# Binder design review: a putative murein peptide carboxypeptidase

The target was a putative murein peptide carboxypeptidase from Planctomycetia.

Target sequence: MLRNSSRPIAFLAAFLLSCALASGEDWTRPRPLRAGDVIRFVAPAGVVSGDEVRRCRELFEAKGYKVVVPENIERRHLYLNGTDEERAAELNEALRDPEARAVFACRGGYGLTRILDRLDYDALAEHPKIVLGFSDLTGLHLAIGAKCRLVSFHGPMPLASLNREDGDRKYASDLLWRLLRTGTYADSPSPEAALTIPAPSPAQRPKALVPGKATGRLTGGNLSLVAATVGTPYQIETKGRILFLEDTHEAAYRVDRMLSQLRLAGLLDGLSGVVLGSFDGADEKELAAVFRDYFADRGFPVLAGFPVGHIPHNAALPYGVPAEIDADAATLRLLESPLAAE

Starting minibinder sequence: SETRELFKGVEIDEEDERLLRQAEKLPDEDREPFMVYGKAFVEIGDSEAADFLENVKEYVYDDPDNAYNKFLLRLAMKRVAAVEAREAARRR

This is the structural model for those sequences.
């Protein structure tokens, strides 16, 4: 194949392969979801209604999946879905299951940061699978990235949009199921179009807060949870990344405080770009001023009004996947599939 | 109603009552999840009120026009405000 007279070419090829492996192949991608696959439900955070969970199971079974619901999923300790031990044991049973193709967190709320250090990340690394959730599940996604380098999915949950696929929730559910089955957001002959997250409508397109283009692996989530993990072994890794953020019912000064914490921790340094989702409930003018104070002059592109967060138009986003932000075109596009090749 | 029995010891205002009348016209499927969170609301103490409100916001975001969700959110918010007012008065 390569001869000694081809040494410069062989060294260049080996170097390029090593760079591709270090940059693109350090992250494990889970297998695509297919009909007949096992999806495990977990409730590692807030309380859930068992009847609501079982009705959602029936909807997923009608789609052709096998759904496992934990025997005692309806638990309560204050506002938590059971004790730390019960929630961690349930989640670990799902992470350890070699037959599960996916683990779907039924609902957020609060509880993940109490148990991040009790989870069996080695078992998940041994048996990689789709892990889905958002909001409080941001803590789990950050931990999976830190411990496993496994692509996981920020997106709608069984009791948050996936139990009702009508109206605006149809945007979220259609994108999620396509992404998990095919690794794309659209059926298109154009690879770029297939990997671009679509706006819900022309009137709901994201807007450039700061123009430009950049690439980087996706990370982020709920800002409150991103901030809560600072200084822990589960802290977000932001250098060279595209950071996506959302929150709900937080006053602008609280968003400001959390962003100042990230800045002081050095976590806003070296970003490739920022995607701002929904920050529902904050005063819009104050919040816009806060975002300009932190992002306008940092030298990377920023999109605002992206369809992600505590809104029905909640596009699924994969952690750890290389993406391109093009603020001038108002797009975010994956550069490769979040799923392993068949 | 089962809902009214659960909240019999909770003070509700005219808007809460309006929402509850609207909610009682909804299917049992809408009531059942609400009853889980309603039981948590009546059982928590003052020190849990702020954390409970954050959980309620998580539960209601994708169906904000649902009358059960509006009712629960209003109660959780009023509980936090009342706790904060009592704490401010004690510091004076």
């Amino acid at each position: 194949m390569l001869r000694n007279s081809s040494r410069p070419i062989a060294f260049l090829a080996a170097f390029l392969l090593s760079c591709a492996l270090a940059s693109g192949e350090d992250w494990t991608r889970p297998r695509p979801l297919r009909a007949g696959d096992v999806i495990r439900f977990v409730a590692p955070a807030g309380v859930v209604s068992g009847d609501e969970v079982r009705r959602c199971r029936e909807l997923f079974e009608a789609k052709g999946y096998k759904v496992v619901v934990p025997e005692n999923i309806e638990r309560r300790h204050l506002y938590l879905n059971g004790t730390d031990e019960e929630r961690a044991a349930e989640l670990n049973e799902a992470l350890r299951d070699p037959e599960a193709r996916a683990v779907f967190a039924c609902r957020g709320g609060y509880g993940l940061t109490r148990i991040l250090d009790r989870l069996d990340y080695d078992a998940l690394a041994e048996h990689p699978k789709i892990v889905l959730g958002f909001s409080d599940l941001t803590g789990l996604h950050l931990a999976i990235g830190a411990k496993c380098r496994l692509v996981s999915f920020h997106g709608p949950m069984p009791l948050a949009s996936l139990n009702r696929e009508d109206g605006d929730r149809k945007y979220a559910s259609d994108l999620l199921w396509r992404l998990l089955r095919t690794g794309t957001y659209a059926d298109s002959p154009s690879p770029e179009a297939a990997l671009t997250i679509p706006a819900p409508s022309p009137a709901q397109r994201p807007k450039a807060l700061v123009p430009g283009k950049a690439t980087g692996r996706l990370t982020g989530g709920n800002l409150s949870l991103v901030a809560a993990t600072v200084g822990t072994p589960y802290q977000i890794e932001t250098k060279g990344r595209i950071l996506f953020l959302e929150d709900t019912h937080e006053a602008a000064y609280r968003v400001d405080r959390m962003l100042s914490q990230l800045r002081l921790a050095g976590l806003l340094d070296g970003l490739s770009g920022v995607v701002l989702g929904s920050f529902d409930g904050a005063d819009e003018k104050e919040l816009a001023a806060v975002f300009r104070d932190y992002f306008a002059d940092r030298g990377f592109p920023v999109l605002a009004g992206f369809p992600v967060g505590h809104i029905p138009h909640n596009a699924a986003l994969p952690y750890g996947v290389p993406a391109e932000i093009d603020a001038d075109a108002a797009t975010l596009r994956l550069l490769e599939s979040p799923l392993a090749a068949e | 109603s089962e809902t009214r029995e659960l909240f019999k010891g909770v003070e509700i205002d005219e808007e809460d009552e309006r929402l509850l009348r609207q909610a009682e016209k909804l299917p049992d499927e809408d009531r059942e999840p609400f009853m889980v969170y309603g039981k948590a609301f009546v059982e928590i103490g003052d020190s849990e009120a702020a954390d409970f409100l954050e959980n309620v916001k998580e539960y209601v975001y994708d169906d904000p026009d649902n009358a059960y969700n509006k009712f629960l959110l209003r109660l959780a918010m009023k509980r936090v405000a009342a706790v904060e007012a009592r704490e401010a008065a004690r510091r004076r």

All structures and changes in binding described here were computational predictions, and none was checked by experiment.

## 1. E54V

The E54V edit left predicted affinity essentially unchanged. Glu54, in binder helix 4, had sat near the target's Glu250, a potentially repulsive pairing of acids. Valine removed that charge but found no stable partner of its own. The repulsion may have cost little, or its relief may have been offset by small rearrangements elsewhere. The starting design remained the parent sequence.

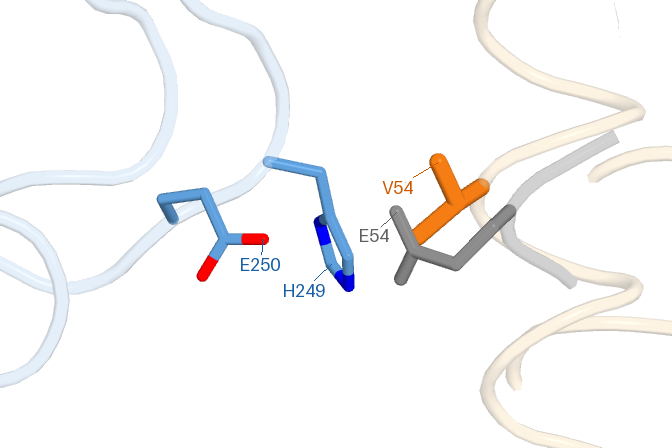
E54V beside target His249 and Glu250, with the old side chain in gray, the new one in orange and target residues in blue. These views use one predicted model apiece and draw its polar contacts as dashes; the text counts only contacts that most of the models share.

## 2. V36I

V36I, in helix 3, was expected to have no real effect on affinity. Binder Val36 rested against target Val47 and Ser49, and isoleucine met the same residues. Its extra carbon apparently fitted without adding anything useful, and the edit was not kept.

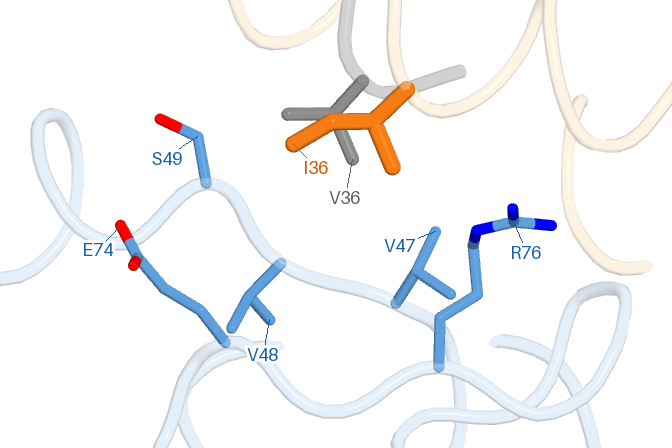
V36I with target Val47, Val48, Ser49, Glu74 and Arg76.

## 3. E32S

Predicted affinity held level with E32S. Binder Glu32, in helix 3, formed a salt bridge with target Arg55 but also lay close to the negatively charged target Asp51. The short, neutral serine gave up both interactions and only grazed target Ser49 and Asp51. The lost attraction and lost repulsion plausibly cancelled, and the parent sequence retained Glu32.

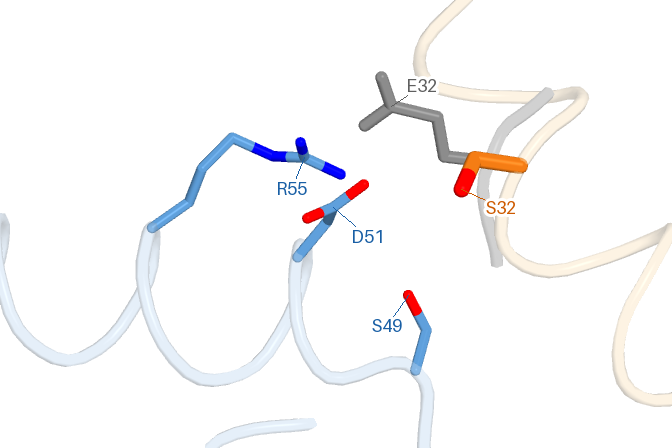
E32S with target Ser49, Asp51 and Arg55.

## 4. D51G

With D51G, in helix 4, predicted affinity rose. The binder's Asp51 had lain against target Tyr79 and hydrogen-bonded to it, whereas glycine hardly reached it. One helical turn away, binder Asn55 gained a hydrogen bond to the backbone of that tyrosine, although binder Glu58 lost its bond to the backbone of target Gly108.

Removing the side chain may have let the helix settle differently around target Tyr79, or avoided the cost of partly burying a charge. This mutant became the parent sequence.

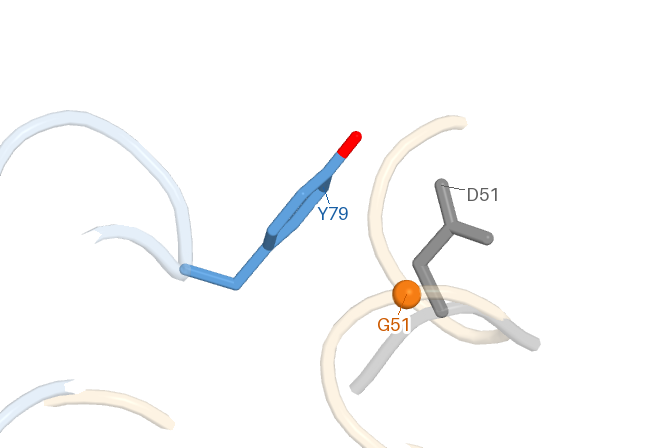
D51G beside target Tyr79.

## 5. E58Y

Predicted affinity fell sharply for E58Y. Binder Glu58, in helix 4, lay over target Gly108 and Gly109 and hydrogen-bonded to target Ser135 and His310. The mutant could not be placed reliably on the target, so the tyrosine's contacts were unknown. A bulky ring was probably a poor substitute for a carboxylate at this polar site. The edit was dropped.

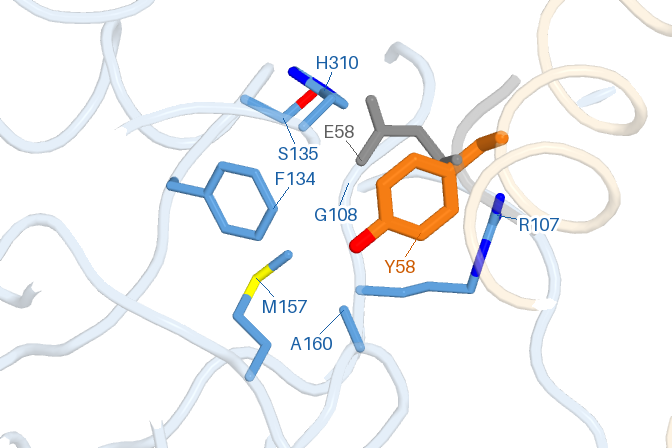
E58Y among target Arg107, Gly108, Phe134, Ser135 and His310.

## 6. P33L

P33L was expected to enhance affinity. In binder helix 3, Pro33 had touched target Glu52; leucine instead lay against target Val48 and Ser49, and the binder shifted on the target. Binder Val36 moved from target Ser49 to Val47 and Arg76, while binder Glu29 lost contact with target Arg55.

Leucine plausibly suited this valine-bearing target loop, and replacing proline may also have relaxed the helix. The edit joined D51G in the parent sequence.

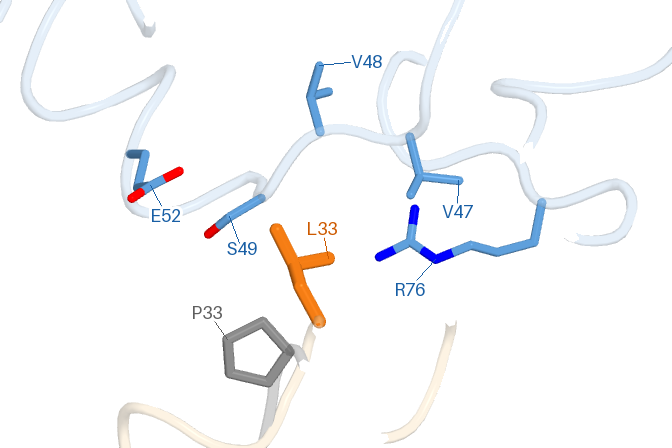
P33L, with the old binder overlaid on the new pose, near target Val47, Val48, Ser49, Glu52 and Arg76.

## 7. D62Q

D62Q made no appreciable difference to predicted affinity. At the end of binder helix 4, Asp62 formed a salt bridge with target Arg107, and its backbone hydrogen-bonded to target Arg164. Glutamine made only a hydrogen bond to Arg107, which suggested that a neutral polar partner could serve that arginine about as well as an acid. Asp62 stayed.

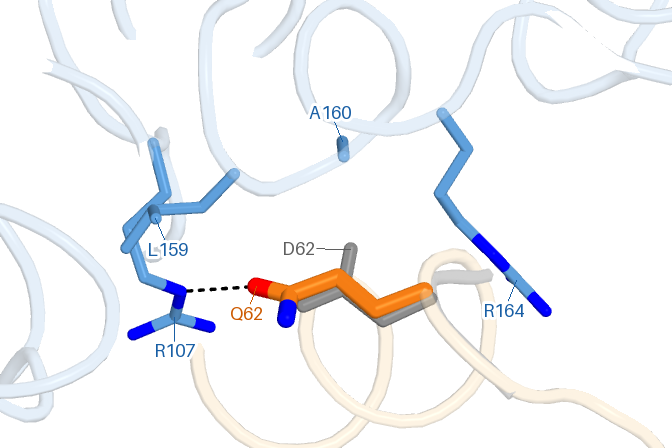
D62Q with target Arg107, Leu159, Ala160 and Arg164.

## 8. V60R

The V60R edit, in helix 4, was expected to reduce affinity. Binder Val60 only brushed target His249, but arginine brought a positive charge close to target Arg164. That repulsion was a likely cause, and new salt bridges from binder Asp30 to target Arg164 and from binder Glu32 to target Arg55 apparently did not compensate. The parent sequence kept valine.

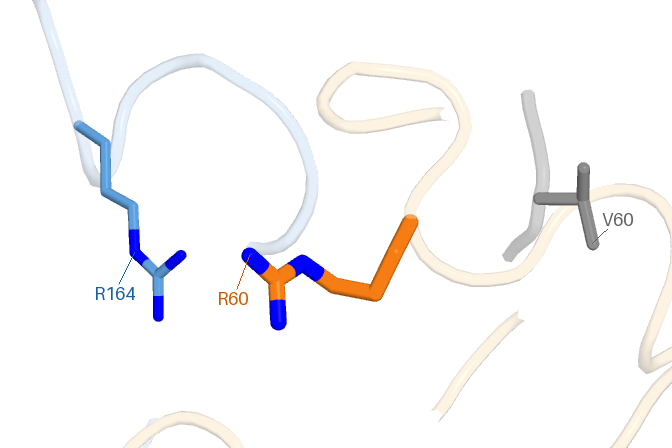
V60R near target Arg164, with the old binder overlaid on the new pose.

## 9. N55M

Predicted affinity fell with N55M. Binder Asn55, in helix 4, nestled among target Tyr79, Gly109 and Tyr110 and hydrogen-bonded to the backbones of the tyrosines. Methionine occupied the same space and also reached target Gly46, but made none of those bonds. Covering backbone polar groups without pairing them probably cost more than the added contact returned. The edit was not carried forward.

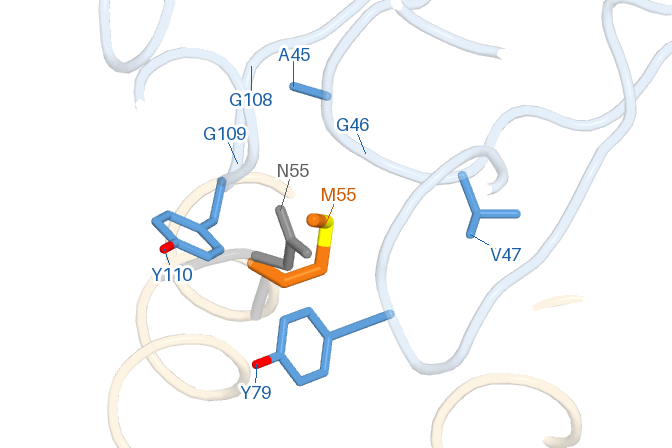
N55M among target Gly46, Tyr79, Gly109 and Tyr110.

## 10. Y59L

For Y59L, in helix 4, predicted affinity rose. Binder Tyr59 had leaned on target Arg107, which the smaller leucine scarcely touched. Meanwhile binder Tyr37 gained a hydrogen bond to the backbone of target Val47. Leucine's own contacts did not explain the gain, though removing the ring may have let Tyr37 sit more favorably. Y59L was added to the parent sequence alongside D51G and P33L.

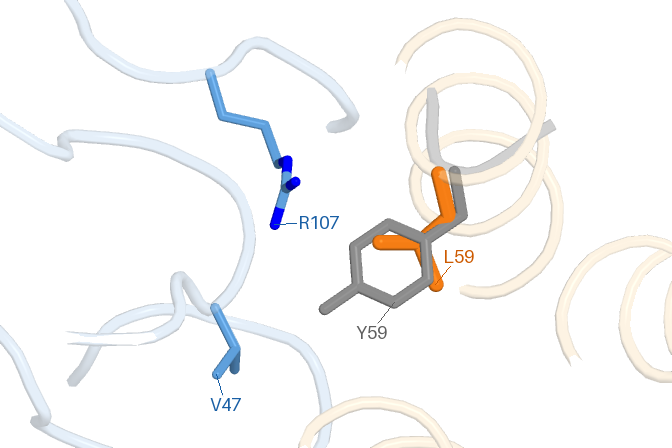
Y59L with target Val47 and Arg107.

## 11. Y61F

The Y61F mutant matched the parent sequence closely in predicted affinity. Binder Tyr61, in helix 4, was surrounded by target Phe134, Ala160, Arg169, His310 and Ile311. Phenylalanine preserved those contacts and the bond from its own backbone to Arg169, losing only the hydrogen bond to the Ile311 backbone. The hydroxyl therefore seemed dispensable, with the ring likely doing most of the work. Tyr61 was retained.

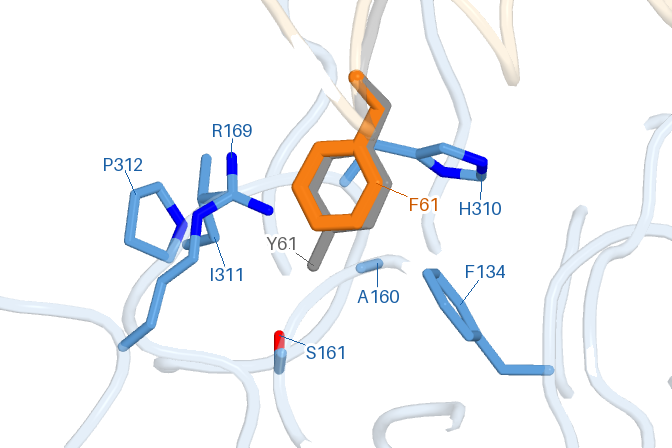
Y61F among target Phe134, Ala160, Arg169, His310 and Ile311.

## 12. Y37W

A fall in predicted affinity followed Y37W, in helix 3. Binder Tyr37 contacted target Val47 and Tyr79 and hydrogen-bonded to the Val47 backbone. Tryptophan touched the same residues without that bond, and binder Leu33 and Val36 lost contact with target Val48 and Val47, respectively. The larger ring may have both removed a polar anchor and nudged the helix away from the loop. The edit was set aside.

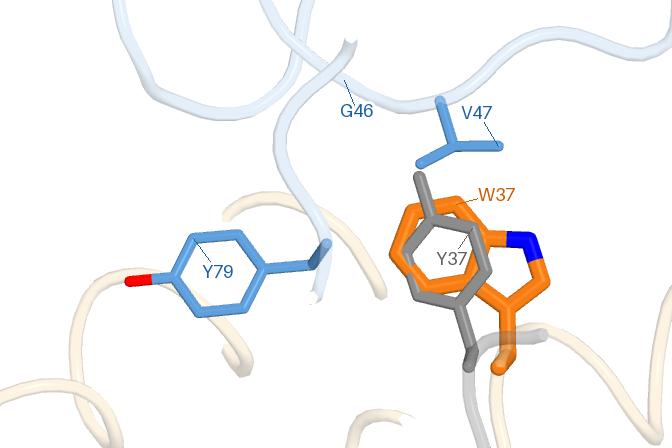
Y37W with target Gly46, Val47 and Tyr79.

## 13. E58L

E58L was expected to reduce affinity. Leucine still covered target Gly108 and Gly109, as binder Glu58 had, but could not hydrogen-bond to target Ser135 or His310. Neighboring binder Lys57 also lost its bond to the backbone of target His249. Together with E58Y, this suggested that the site rewarded glutamate's polar interactions more than simple filling of space. Glu58 remained in the parent sequence.

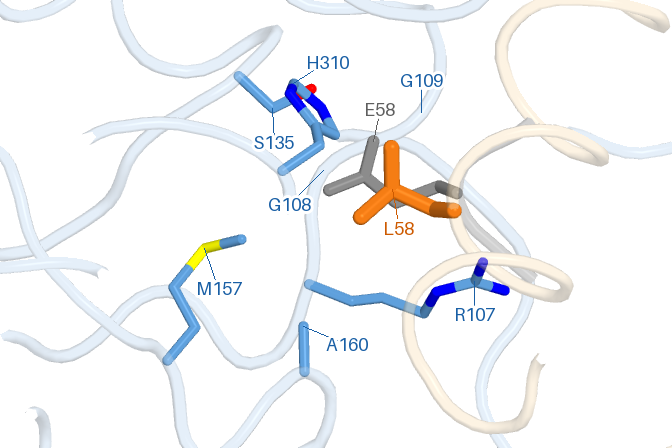
E58L among target Gly108, Gly109, Ser135 and His310.

## 14. F52R

With F52R, in helix 4, predicted affinity fell steeply. Binder Phe52 lay against target Tyr79 and so did arginine, so the direct contact alone did not account for the result. Nearby, binder Ala40 and Glu43 lost touch with target Leu78. A charge in place of the phenyl ring may have disturbed the nonpolar cluster where helices 3 and 4 met this target loop. The edit was discarded.

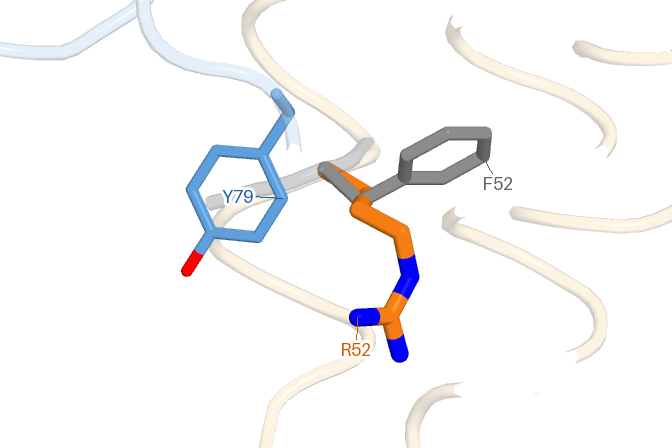
F52R beside target Tyr79.

## 15. N55Q

Predicted affinity stayed about the same with N55Q. In the parent sequence, binder Asn55 now hydrogen-bonded to the backbone of target Tyr110 while touching target Tyr79, Gly109 and Tyr110. Glutamine kept these interactions and also bonded to the Tyr79 backbone. Compared with N55M, this implied that the amide mattered more than side-chain length. The edit was not adopted.

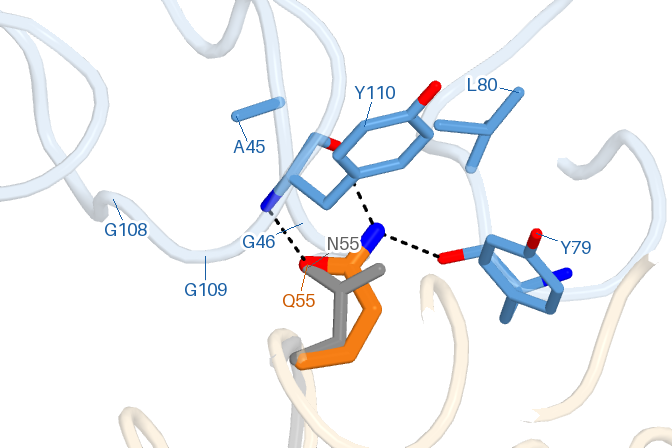
N55Q among target Tyr79, Leu80, Gly109 and Tyr110.

## The final design

The best design combined D51G, P33L and Y59L. Its predicted affinity was far higher than that of the start, and its interface was modelled with confidence.

Final sequence: SETRELFKGVEIDEEDERLLRQAEKLPDEDRELFMVYGKAFVEIGDSEAAGFLENVKELVYDDPDNAYNKFLLRLAMKRVAAVEAREAARRR

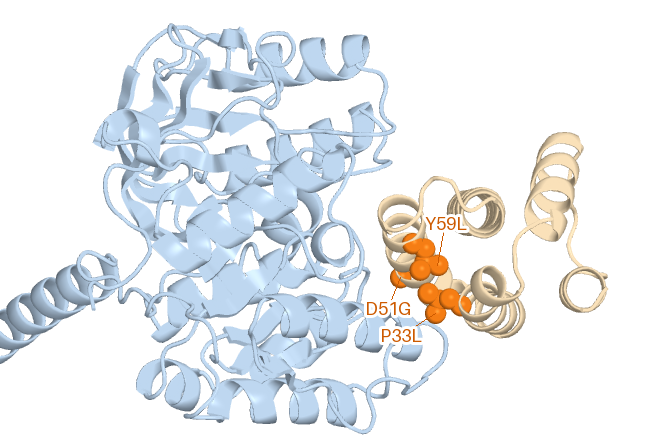
The final complex, with the target in pale blue, the binder in pale orange and side chains that differ from the start as orange spheres.

## What the predictions favored

Binder helices 3 and 4 carried most of the interface. The predictions favored glutamate at binder position 58 for target Ser135 and His310, an amide at 55 for the backbone around target Tyr110, and tyrosine at 37 for the backbone of target Val47. At 62, either aspartate or glutamine served target Arg107.

Among nonpolar contacts, they favored leucine at binder position 33 against target Val47 and Val48, and phenylalanine at 52 against target Tyr79. Tyrosine and phenylalanine did about equally well at 61, beside target Phe134 and Ile311. Glycine at 51 and leucine at 59 were preferred even though each touched the target less than the residue it replaced.

The edits tried at binder positions 32, 36 and 54 offered no predicted gain. The choices to avoid were tyrosine at 58 and arginine at 52 above all, followed by leucine at 58, methionine at 55 and tryptophan at 37, which each gave up hydrogen bonding, and arginine at 60, which faced the target's own Arg164.